# An antibody Fv against the molybdopterin synthase sulfur carrier subunit

The starting design was an antibody Fv that could not be placed with any certainty on its target, the sulfur carrier subunit of molybdopterin synthase from Alphaproteobacteria. Every structure and change in binding described here was predicted by computation, and none was measured.

Target sequence: MIIKYFSWVKDIVGKSEETISISPDIDTPEKLIDFLITKNEQYKKAFSKRATIKVAQNKIYISKSTKIKNDDEIAFFPPVTGG

Starting design: VH: EVQLVQSGAEVKKPGSSVKVSCKASGGSISNYGISWVRQAPGQGLEWMGVIVPMFTPPDYAQKFQGRVTITADESTSTAYMELSSLRSEDTAVYYCARTGDLYKSDDYWYWGQGTLVTVSS VL: NFMLTQPHSVSESPGKTVTISCTRSSGSIGDNHVQWYQQRPGSAPTTVIYRNSERPSGVPDRFSGSIDSSSNSASLTISGLKTEDEADYYCQSFDDSTLENVFGGGTKLTVL

A model of the two together, with the target as the first chain:
Amino acid sequence: MIIKYFSWVKDIVGKSEETISISPDIDTPEKLIDFLITKNEQYKKAFSKRATIKVAQNKIYISKSTKIKNDDEIAFFPPVTGG
Amino acid sequence: EVQLVQSGAEVKKPGSSVKVSCKASGGSISNYGISWVRQAPGQGLEWMGVIVPMFTPPDYAQKFQGRVTITADESTSTAYMELSSLRSEDTAVYYCARTGDLYKSDDYWYWGQGTLVTVSS
Amino acid sequence: NFMLTQPHSVSESPGKTVTISCTRSSGSIGDNHVQWYQQRPGSAPTTVIYRNSERPSGVPDRFSGSIDSSSNSASLTISGLKTEDEADYYCQSFDDSTLENVFGGGTKLTVL
Repeated sequence: MIIKYFSWVKDIVGKSEETISISPDIDTPEKLIDFLITKNEQYKKAFSKRATIKVAQNKIYISKSTKIKNDDEIAFFPPVTGG
Repeated sequence: EVQLVQSGAEVKKPGSSVKVSCKASGGSISNYGISWVRQAPGQGLEWMGVIVPMFTPPDYAQKFQGRVTITADESTSTAYMELSSLRSEDTAVYYCARTGDLYKSDDYWYWGQGTLVTVSS
Repeated sequence: NFMLTQPHSVSESPGKTVTISCTRSSGSIGDNHVQWYQQRPGSAPTTVIYRNSERPSGVPDRFSGSIDSSSNSASLTISGLKTEDEADYYCQSFDDSTLENVFGGGTKLTVL
């Protein structure tokens, strides 16, 4: 899975992109965020207000309950028009 | 410095459509949100929607869902807003605003000069 | 969804300080960043505050922004008022439930 981080999410996480292999049980953005926040305090801080974070799957906006796969590109970014 | 230059004022009849353009000078729009905001005479600001050219689809305010279409042409650094089924209450100044750079943490808005659309019979 | 309520008008003398309030009707003011825009008569809005308290380059430091969780509000404070500050001021925030930007009704600042 390729994960891209934009705007202040990128600055807090400290990287623009990473590649990870995820368990099949991590099949939604909500579960992916739950996994990412266990990595360190920067991830926990970046996703502390997860309701404000938008998600795209292969450049298409999705909900945090939409099914995702290990071969997807997932993007996390704040609301574009405000924060 | 970034400038947003909008198309000129328009006079429209009820039931018709208007398409307003917003050209960004000095760079690409690929990494930005382009919001559309309108202001009726003597009234406040009302958000209509946003496009982020690298993602799909555009996001629309519920009030305008079904009447507004926001598009972008990355090759000309131009965004468009089309409002259909025009009514007299759609008479307003229409602004575009470029929002934050998705690759930077600079997310405050730069506004175009506005486009007056007058809907009259 | 929520509304942002601002006073319709405020006035103050040159050199003094004014505070313009922006009260969120439901949910927490802290859920999303608050922006402030200045609109002079006949002109497009310009950003004076973003991310609750940050100033764009070129905005004087006499403009400041804050939020207050106890009153569920944001405030724009303008110190050392100048006649050029006479304008309409709008607060704005994002509504997570509707995925929409919400503007306050606007405040007309008169500098007497």

Residues are numbered sequentially along each chain, and those of the antibody are marked VH or VL.

## The CDR-H3 loop

Trial 1 made the substitution VH S105M in CDR-H3, and the predicted effect was strongly positive. The Fv now settled into a defined pose, with VH Met105 lying against the target's loop residue Ser7 and helical residues Trp8 and Asp11. A long, flexible thioether side chain can mould itself to an indole ring, which may have helped seat the loop, although there were no reliable earlier contacts for comparison. The methionine was carried forward.

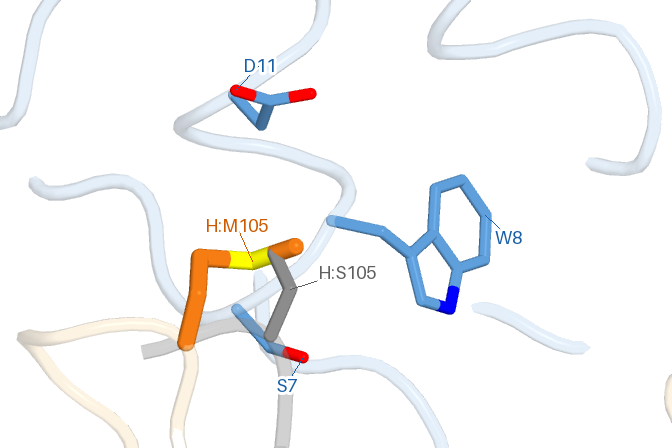
VH S105M is shown with the old side chain in gray, the new one in orange, and target Ser7, Trp8 and Asp11 in blue. In every panel, a dashed line is a polar contact in that particular model; the description keeps to bonds found in a majority of the models.

In trial 2, VH Y108L was expected to hurt badly. VH Tyr108, also in CDR-H3, had only grazed target Gly82, yet with leucine the complex no longer had a dependable pose. So faint a contact does not explain the loss. The aromatic ring may instead have supported the loop's shape or the pairing of VH with VL, and it was retained.

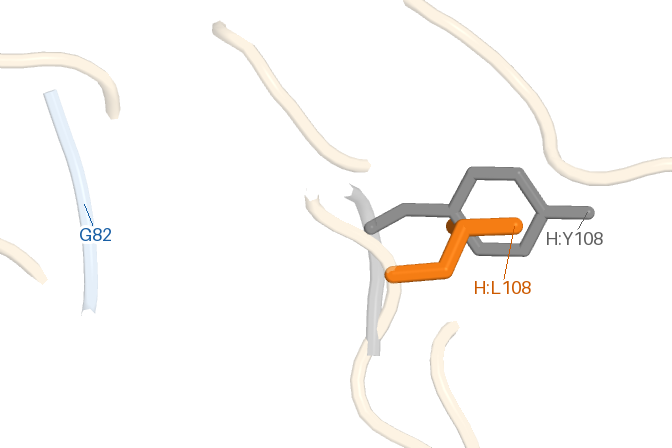
The VH Y108L substitution appears beside target Gly82.

Trial 3 tested VH Y103W, with a negative predicted effect. Like the tyrosine, the tryptophan rested on target Phe6 and hydrogen-bonded through its backbone to target Lys10. The differences lay elsewhere: VH Thr99 picked up target Val80, while VH Val52 left target Phe77 and VH Thr56 left target Ile60. The larger ring seems to have disturbed CDR-H2 without finding a new partner of its own, so tyrosine stayed.

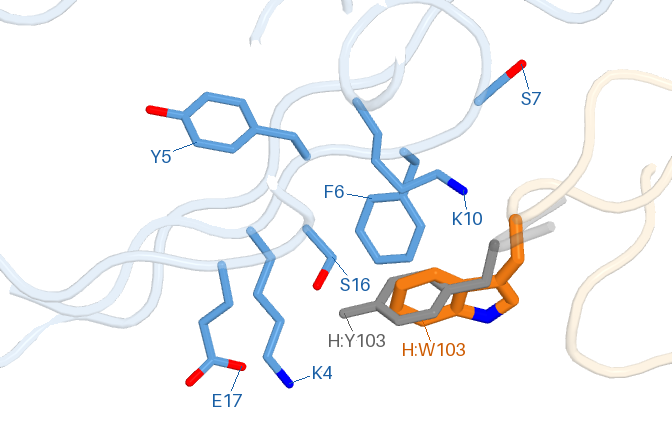
VH Y103W is drawn among target residues including Phe6, Ser7 and Lys10.

## CDR-L3 and the target's C-terminal tail

For VL F94E, in trial 4, the predicted effect was strongly negative. VL Phe94 of CDR-L3 had lain against Pro79 and Thr81 in the target's tail. Glutamate still touched that proline, hydrogen-bonded to the threonine and formed a salt bridge with target Lys54, but the pose moved. Target Val80 exchanged its contact with VH Val50 for one with VH Val52 and a backbone hydrogen bond with VH Thr99. Meanwhile VH Val52 lost target Phe77, and VH Thr56 lost target Ile60. The new polar bonds probably could not repay the cost of removing a ring and partly burying a charge. Phenylalanine was kept.

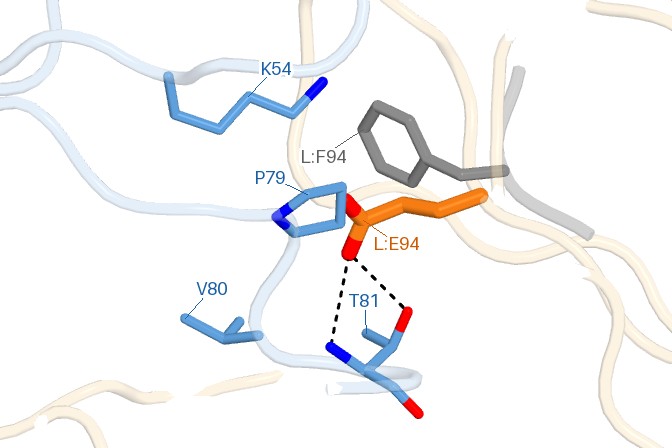
VL F94E is seen with target Lys54, Pro79, Val80 and Thr81, the old binder laid onto the new pose.

## CDR-H3 beside the target helix

VH M105H, the substitution in trial 5, was expected to hurt. Histidine preserved the packing against target Ser7 and Trp8 and turned the contact with target Asp11 into a hydrogen bond. Although VH Thr99 reached target Val80, both VH Val52 and VH Leu102 came away from target Phe77, and VL Arg51 from target Gly83. The rigid imidazole may have fitted locally at the expense of the wider interface. The best design so far kept its methionine.

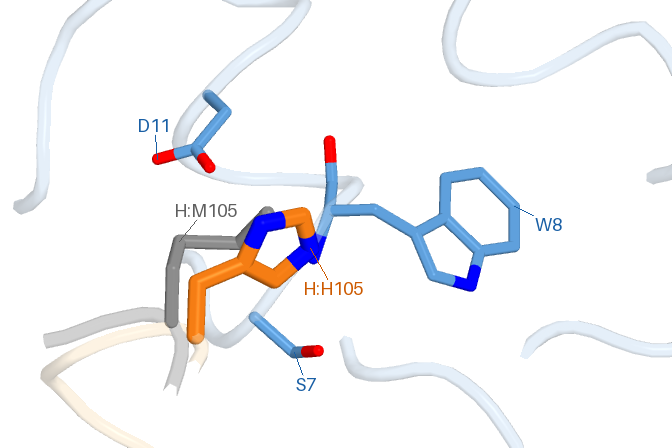
VH M105H is pictured with target Ser7, Trp8 and Asp11.

## CDR-H2 and target Tyr61

Trial 6 introduced VH P57S in CDR-H2, which was expected to help. Serine sat against target Tyr61 as proline had, but its neighbours rearranged. VH Thr56 gave up a main-chain hydrogen bond with target Lys59 and its contact with target Ile60, while VH Phe55 formed a main-chain hydrogen bond with target Tyr61. VH Thr99 also gained target Val80, and VH Val52 lost target Phe77. Removing the proline ring plausibly freed the backbone to pair differently with the target loop. This became the best design so far.

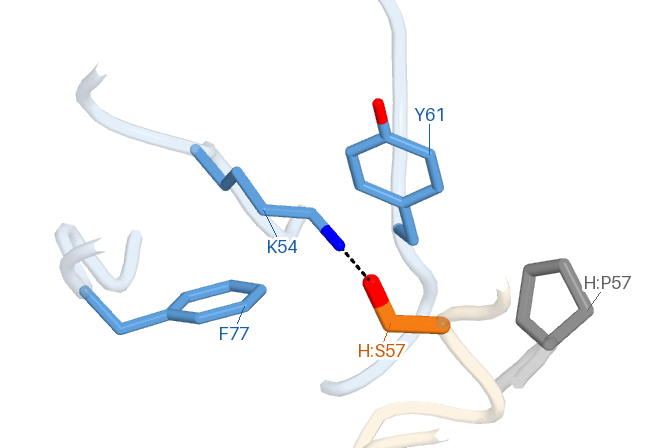
Target Lys54, Tyr61 and Phe77 are drawn around VH P57S.

In trial 7, VH S57D had a large negative predicted effect. Aspartate still met target Tyr61, but VH Phe55 lost its main-chain bond to that residue and its packing against target Phe6. The main-chain bond between VH Leu102 and target Ser7 also went. A carboxylate is costly to strip of water and probably suited this aromatic neighbourhood poorly, so it was not adopted.

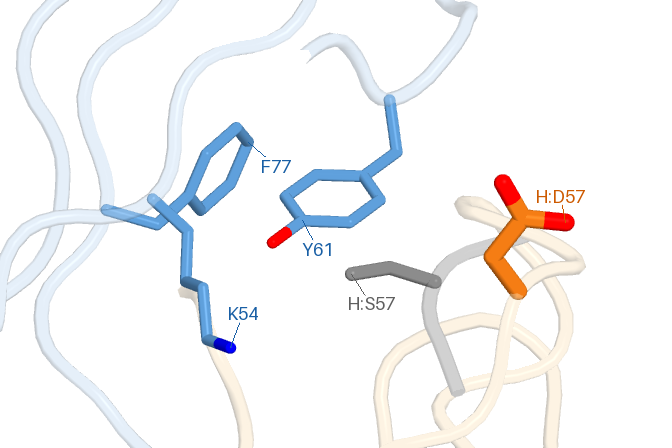
VH S57D is shown near target Lys54, Tyr61 and Phe77.

Trial 8 made VH S57A, and the predicted effect was positive. Alanine held the contact with target Tyr61 and added target Phe77, though VH Trp109 slipped off target Thr81. Taken together, the variants here suggested a preference for a small nonpolar side chain without proline's backbone restraint. Alanine went into the best design so far.

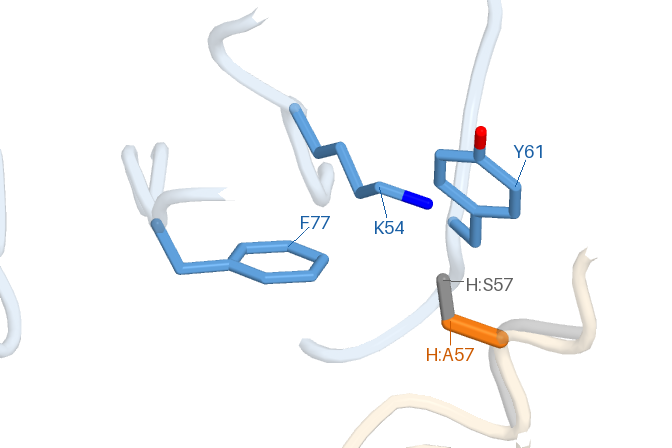
VH S57A appears with target Lys54, Tyr61 and Phe77.

## CDR-L3 along the tail's backbone

Trial 9, VL N101V, was expected to hurt severely. VL Asn101 had hydrogen-bonded to the backbone of target Val80, which a valine side chain cannot do, and the valine leaned on target Thr81 instead. VL Gln35 lost its bond to the backbone of that threonine, VH Trp109 left target Gly82, and VH Phe55 lost its main-chain bond with target Tyr61. The tail's peptide groups apparently needed a polar partner here, and asparagine remained.

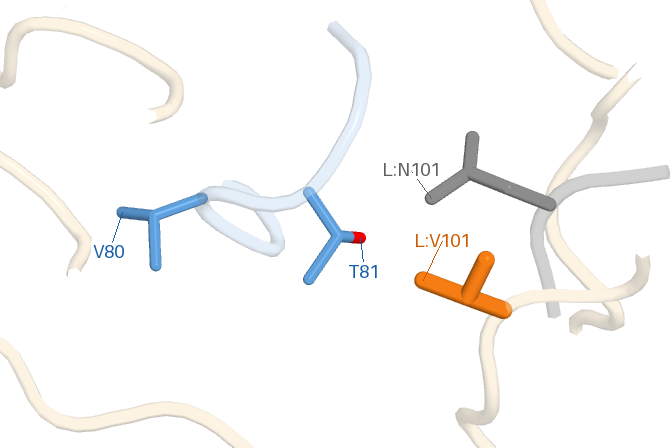
VL N101V is drawn next to target Val80 and Thr81.

## The CDR-H3 and CDR-H2 surfaces

In trial 10, VH M105S restored the starting serine, and its predicted effect was negative. By this stage VH Met105 packed only against target Asp11. Serine hydrogen-bonded to that aspartate and touched target Trp8, but VH Met54 lost target Phe6, VH Trp109 lost target Gly82, and VL Gln35 lost its bond to target Thr81. The cost seemed to lie in these more distant contacts, and the substitution was set aside.

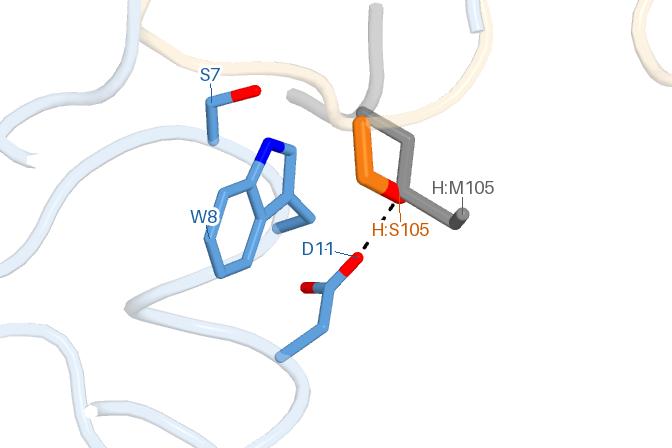
Target Ser7, Trp8 and Asp11 accompany VH M105S.

The predicted effect of VH K104Y in trial 11 was strongly negative. Lysine and tyrosine alike only brushed target Ser7 and Lys10. At the tail, VH Trp109 regained target Thr81, but VL Gln35 and VL Gln92 both lost their hydrogen bonds to its backbone. The local contacts offer no explanation, though a change in CDR-H3 shape could have spread to the tail. Lysine was retained.

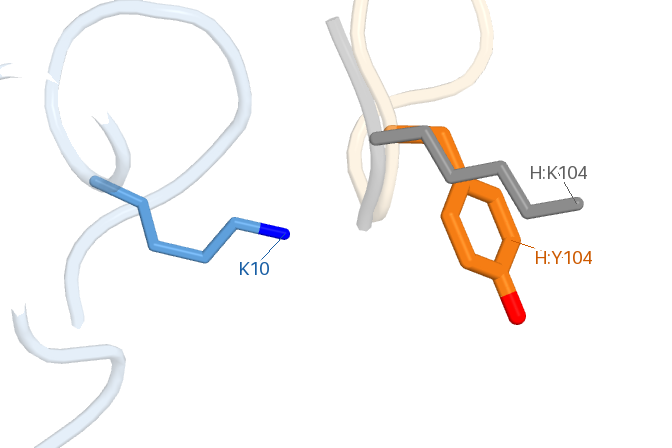
VH K104Y is shown beside target Lys10.

Trial 12 combined VH P58I with VH M105S, and the pair was expected to help. In CDR-H2, VH Ile58 made only glancing contact with target Tyr61, as the proline had. VH Ser105 lay against target Ser7 and Trp8 and hydrogen-bonded to target Asp11, where methionine had simply packed on the aspartate. Because VH M105S alone had been unfavourable on the same parent, the comparison pointed to VH P58I as the helpful change, at least alongside serine. Its contacts do not say why, but it may have relaxed the CDR-H2 backbone. Both substitutions were carried forward.

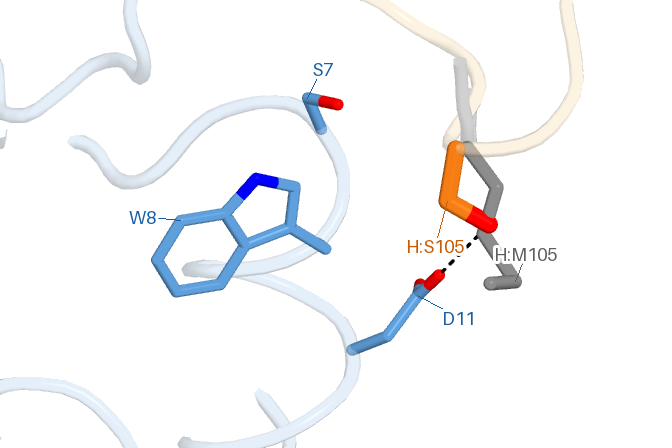
The VH M105S substitution of this pair is drawn with target Ser7, Trp8 and Asp11.

## Around target Lys49 and Lys54

Trial 13 paired VH D59Q with VL D31N, for a strongly negative predicted effect. VH Asp59 in CDR-H2 had formed a salt bridge with target Lys54, a strand residue that glutamine scarcely reached. In CDR-L1, VL Asn31 kept the hydrogen bond from its backbone to target Lys49. Elsewhere, VH Lys104 lost its backbone bond to target Ser7, VH Ser105 left target Trp8, and VH Trp109 left target Gly82. The broken salt bridge was the obvious suspect, but each substitution removed a negative charge near a lysine and neither was tested alone. Both aspartates stayed.

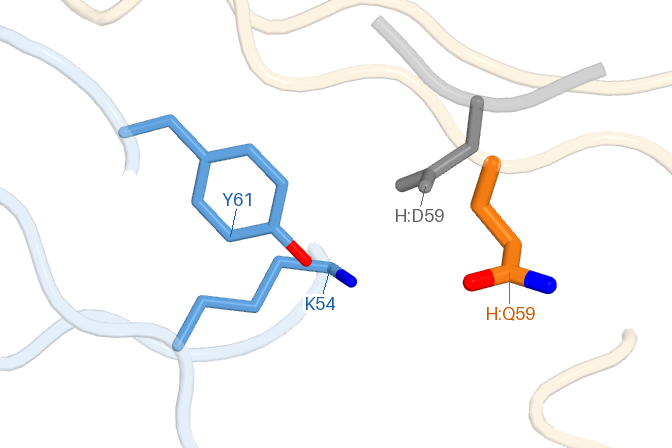
VH D59Q is pictured with target Lys54 and Tyr61.

## From target Phe6 to the tail

VH Y103D, in trial 14, was expected to hurt a great deal. The backbone bond to target Lys10 survived, but the packing against target Phe6 disappeared with the ring, and VH Lys104 lost its bond to target Ser7. Target Val80 shifted its packing from VH Val50 and VH Thr99 to VH Val52 and VH Leu102, with the threonine now bonding to its backbone. Read alongside the tryptophan variant, this suggested that the site preferred an aromatic ring of moderate size. Tyrosine was kept.

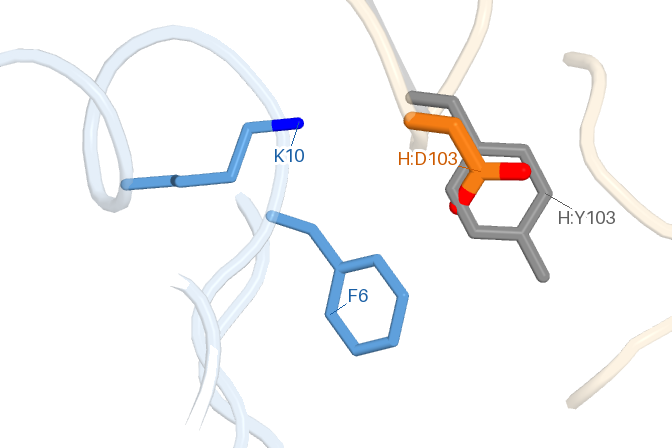
VH Y103D appears with target Phe6 and Lys10.

In trial 15, VH Y108G and VL N101V together had a negative predicted effect. Glycine made no lasting target contact where the tyrosine had skimmed target Gly82, and valine again traded the bond to the backbone of target Val80 for packing against target Thr81. Target Val80 moved its packing from VH Val50 and VH Thr99 to VH Val52, gaining a backbone bond with the threonine, and VH Lys104 lost its bond to target Ser7. Losing the asparagine's hydrogen bond probably contributed, but the effects could not be separated on this parent. Neither substitution was adopted.

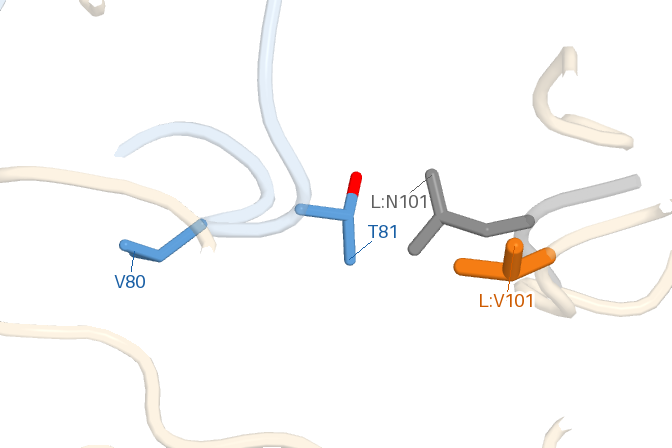
VL N101V from this pair is shown with target Val80 and Thr81.

## The interface as a whole

The best design overall came from trial 12. It differed from the start only by VH P57A and VH P58I, yet it had a confidently modelled interface and was predicted to bind far better.

Final design: VH: EVQLVQSGAEVKKPGSSVKVSCKASGGSISNYGISWVRQAPGQGLEWMGVIVPMFTAIDYAQKFQGRVTITADESTSTAYMELSSLRSEDTAVYYCARTGDLYKSDDYWYWGQGTLVTVSS VL: NFMLTQPHSVSESPGKTVTISCTRSSGSIGDNHVQWYQQRPGSAPTTVIYRNSERPSGVPDRFSGSIDSSSNSASLTISGLKTEDEADYYCQSFDDSTLENVFGGGTKLTVL

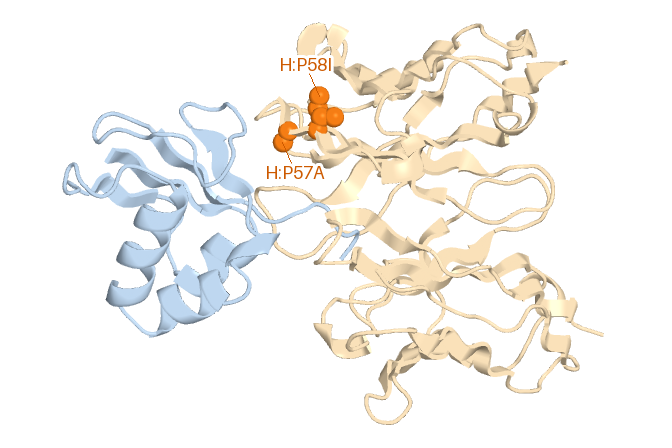
The final complex is shown with the target in pale blue, the binder in pale orange, and the side chains that differ from the start as orange spheres.

On the target's strands, the predictions favoured hydrophobic cover for Phe6 and Phe77, supplied by VH Met54, VH Phe55, VH Leu102 and VH Tyr103, with main-chain hydrogen bonds to target Tyr61 and Ser7 alongside. They preferred a small nonpolar residue at VH 57 and, in the one setting tested, isoleucine over proline at VH 58. At VH 105, methionine was favoured in single substitutions, but serine served well alongside VH Ile58.

For the target's tail, the predictions favoured the ring of VL Phe94 against Pro79 and Thr81, and polar partners for the backbone, provided by VL His33, VL Gln35, VL Gln92 and VL Asn101. The preferred design also met the target's lysines with acids, VH Asp59 pairing with Lys54 and VL Asp96 with Lys49.

The changes to avoid, by these predictions, were carboxylates at VH 57, VH 103 or VL 94, a larger ring at VH 103, histidine at VH 105, valine at VL 101, and neutralizing VH Asp59 and VL Asp31 together. VH Lys104 and VH Tyr108 were also best left in place, even though their side chains hardly met the target.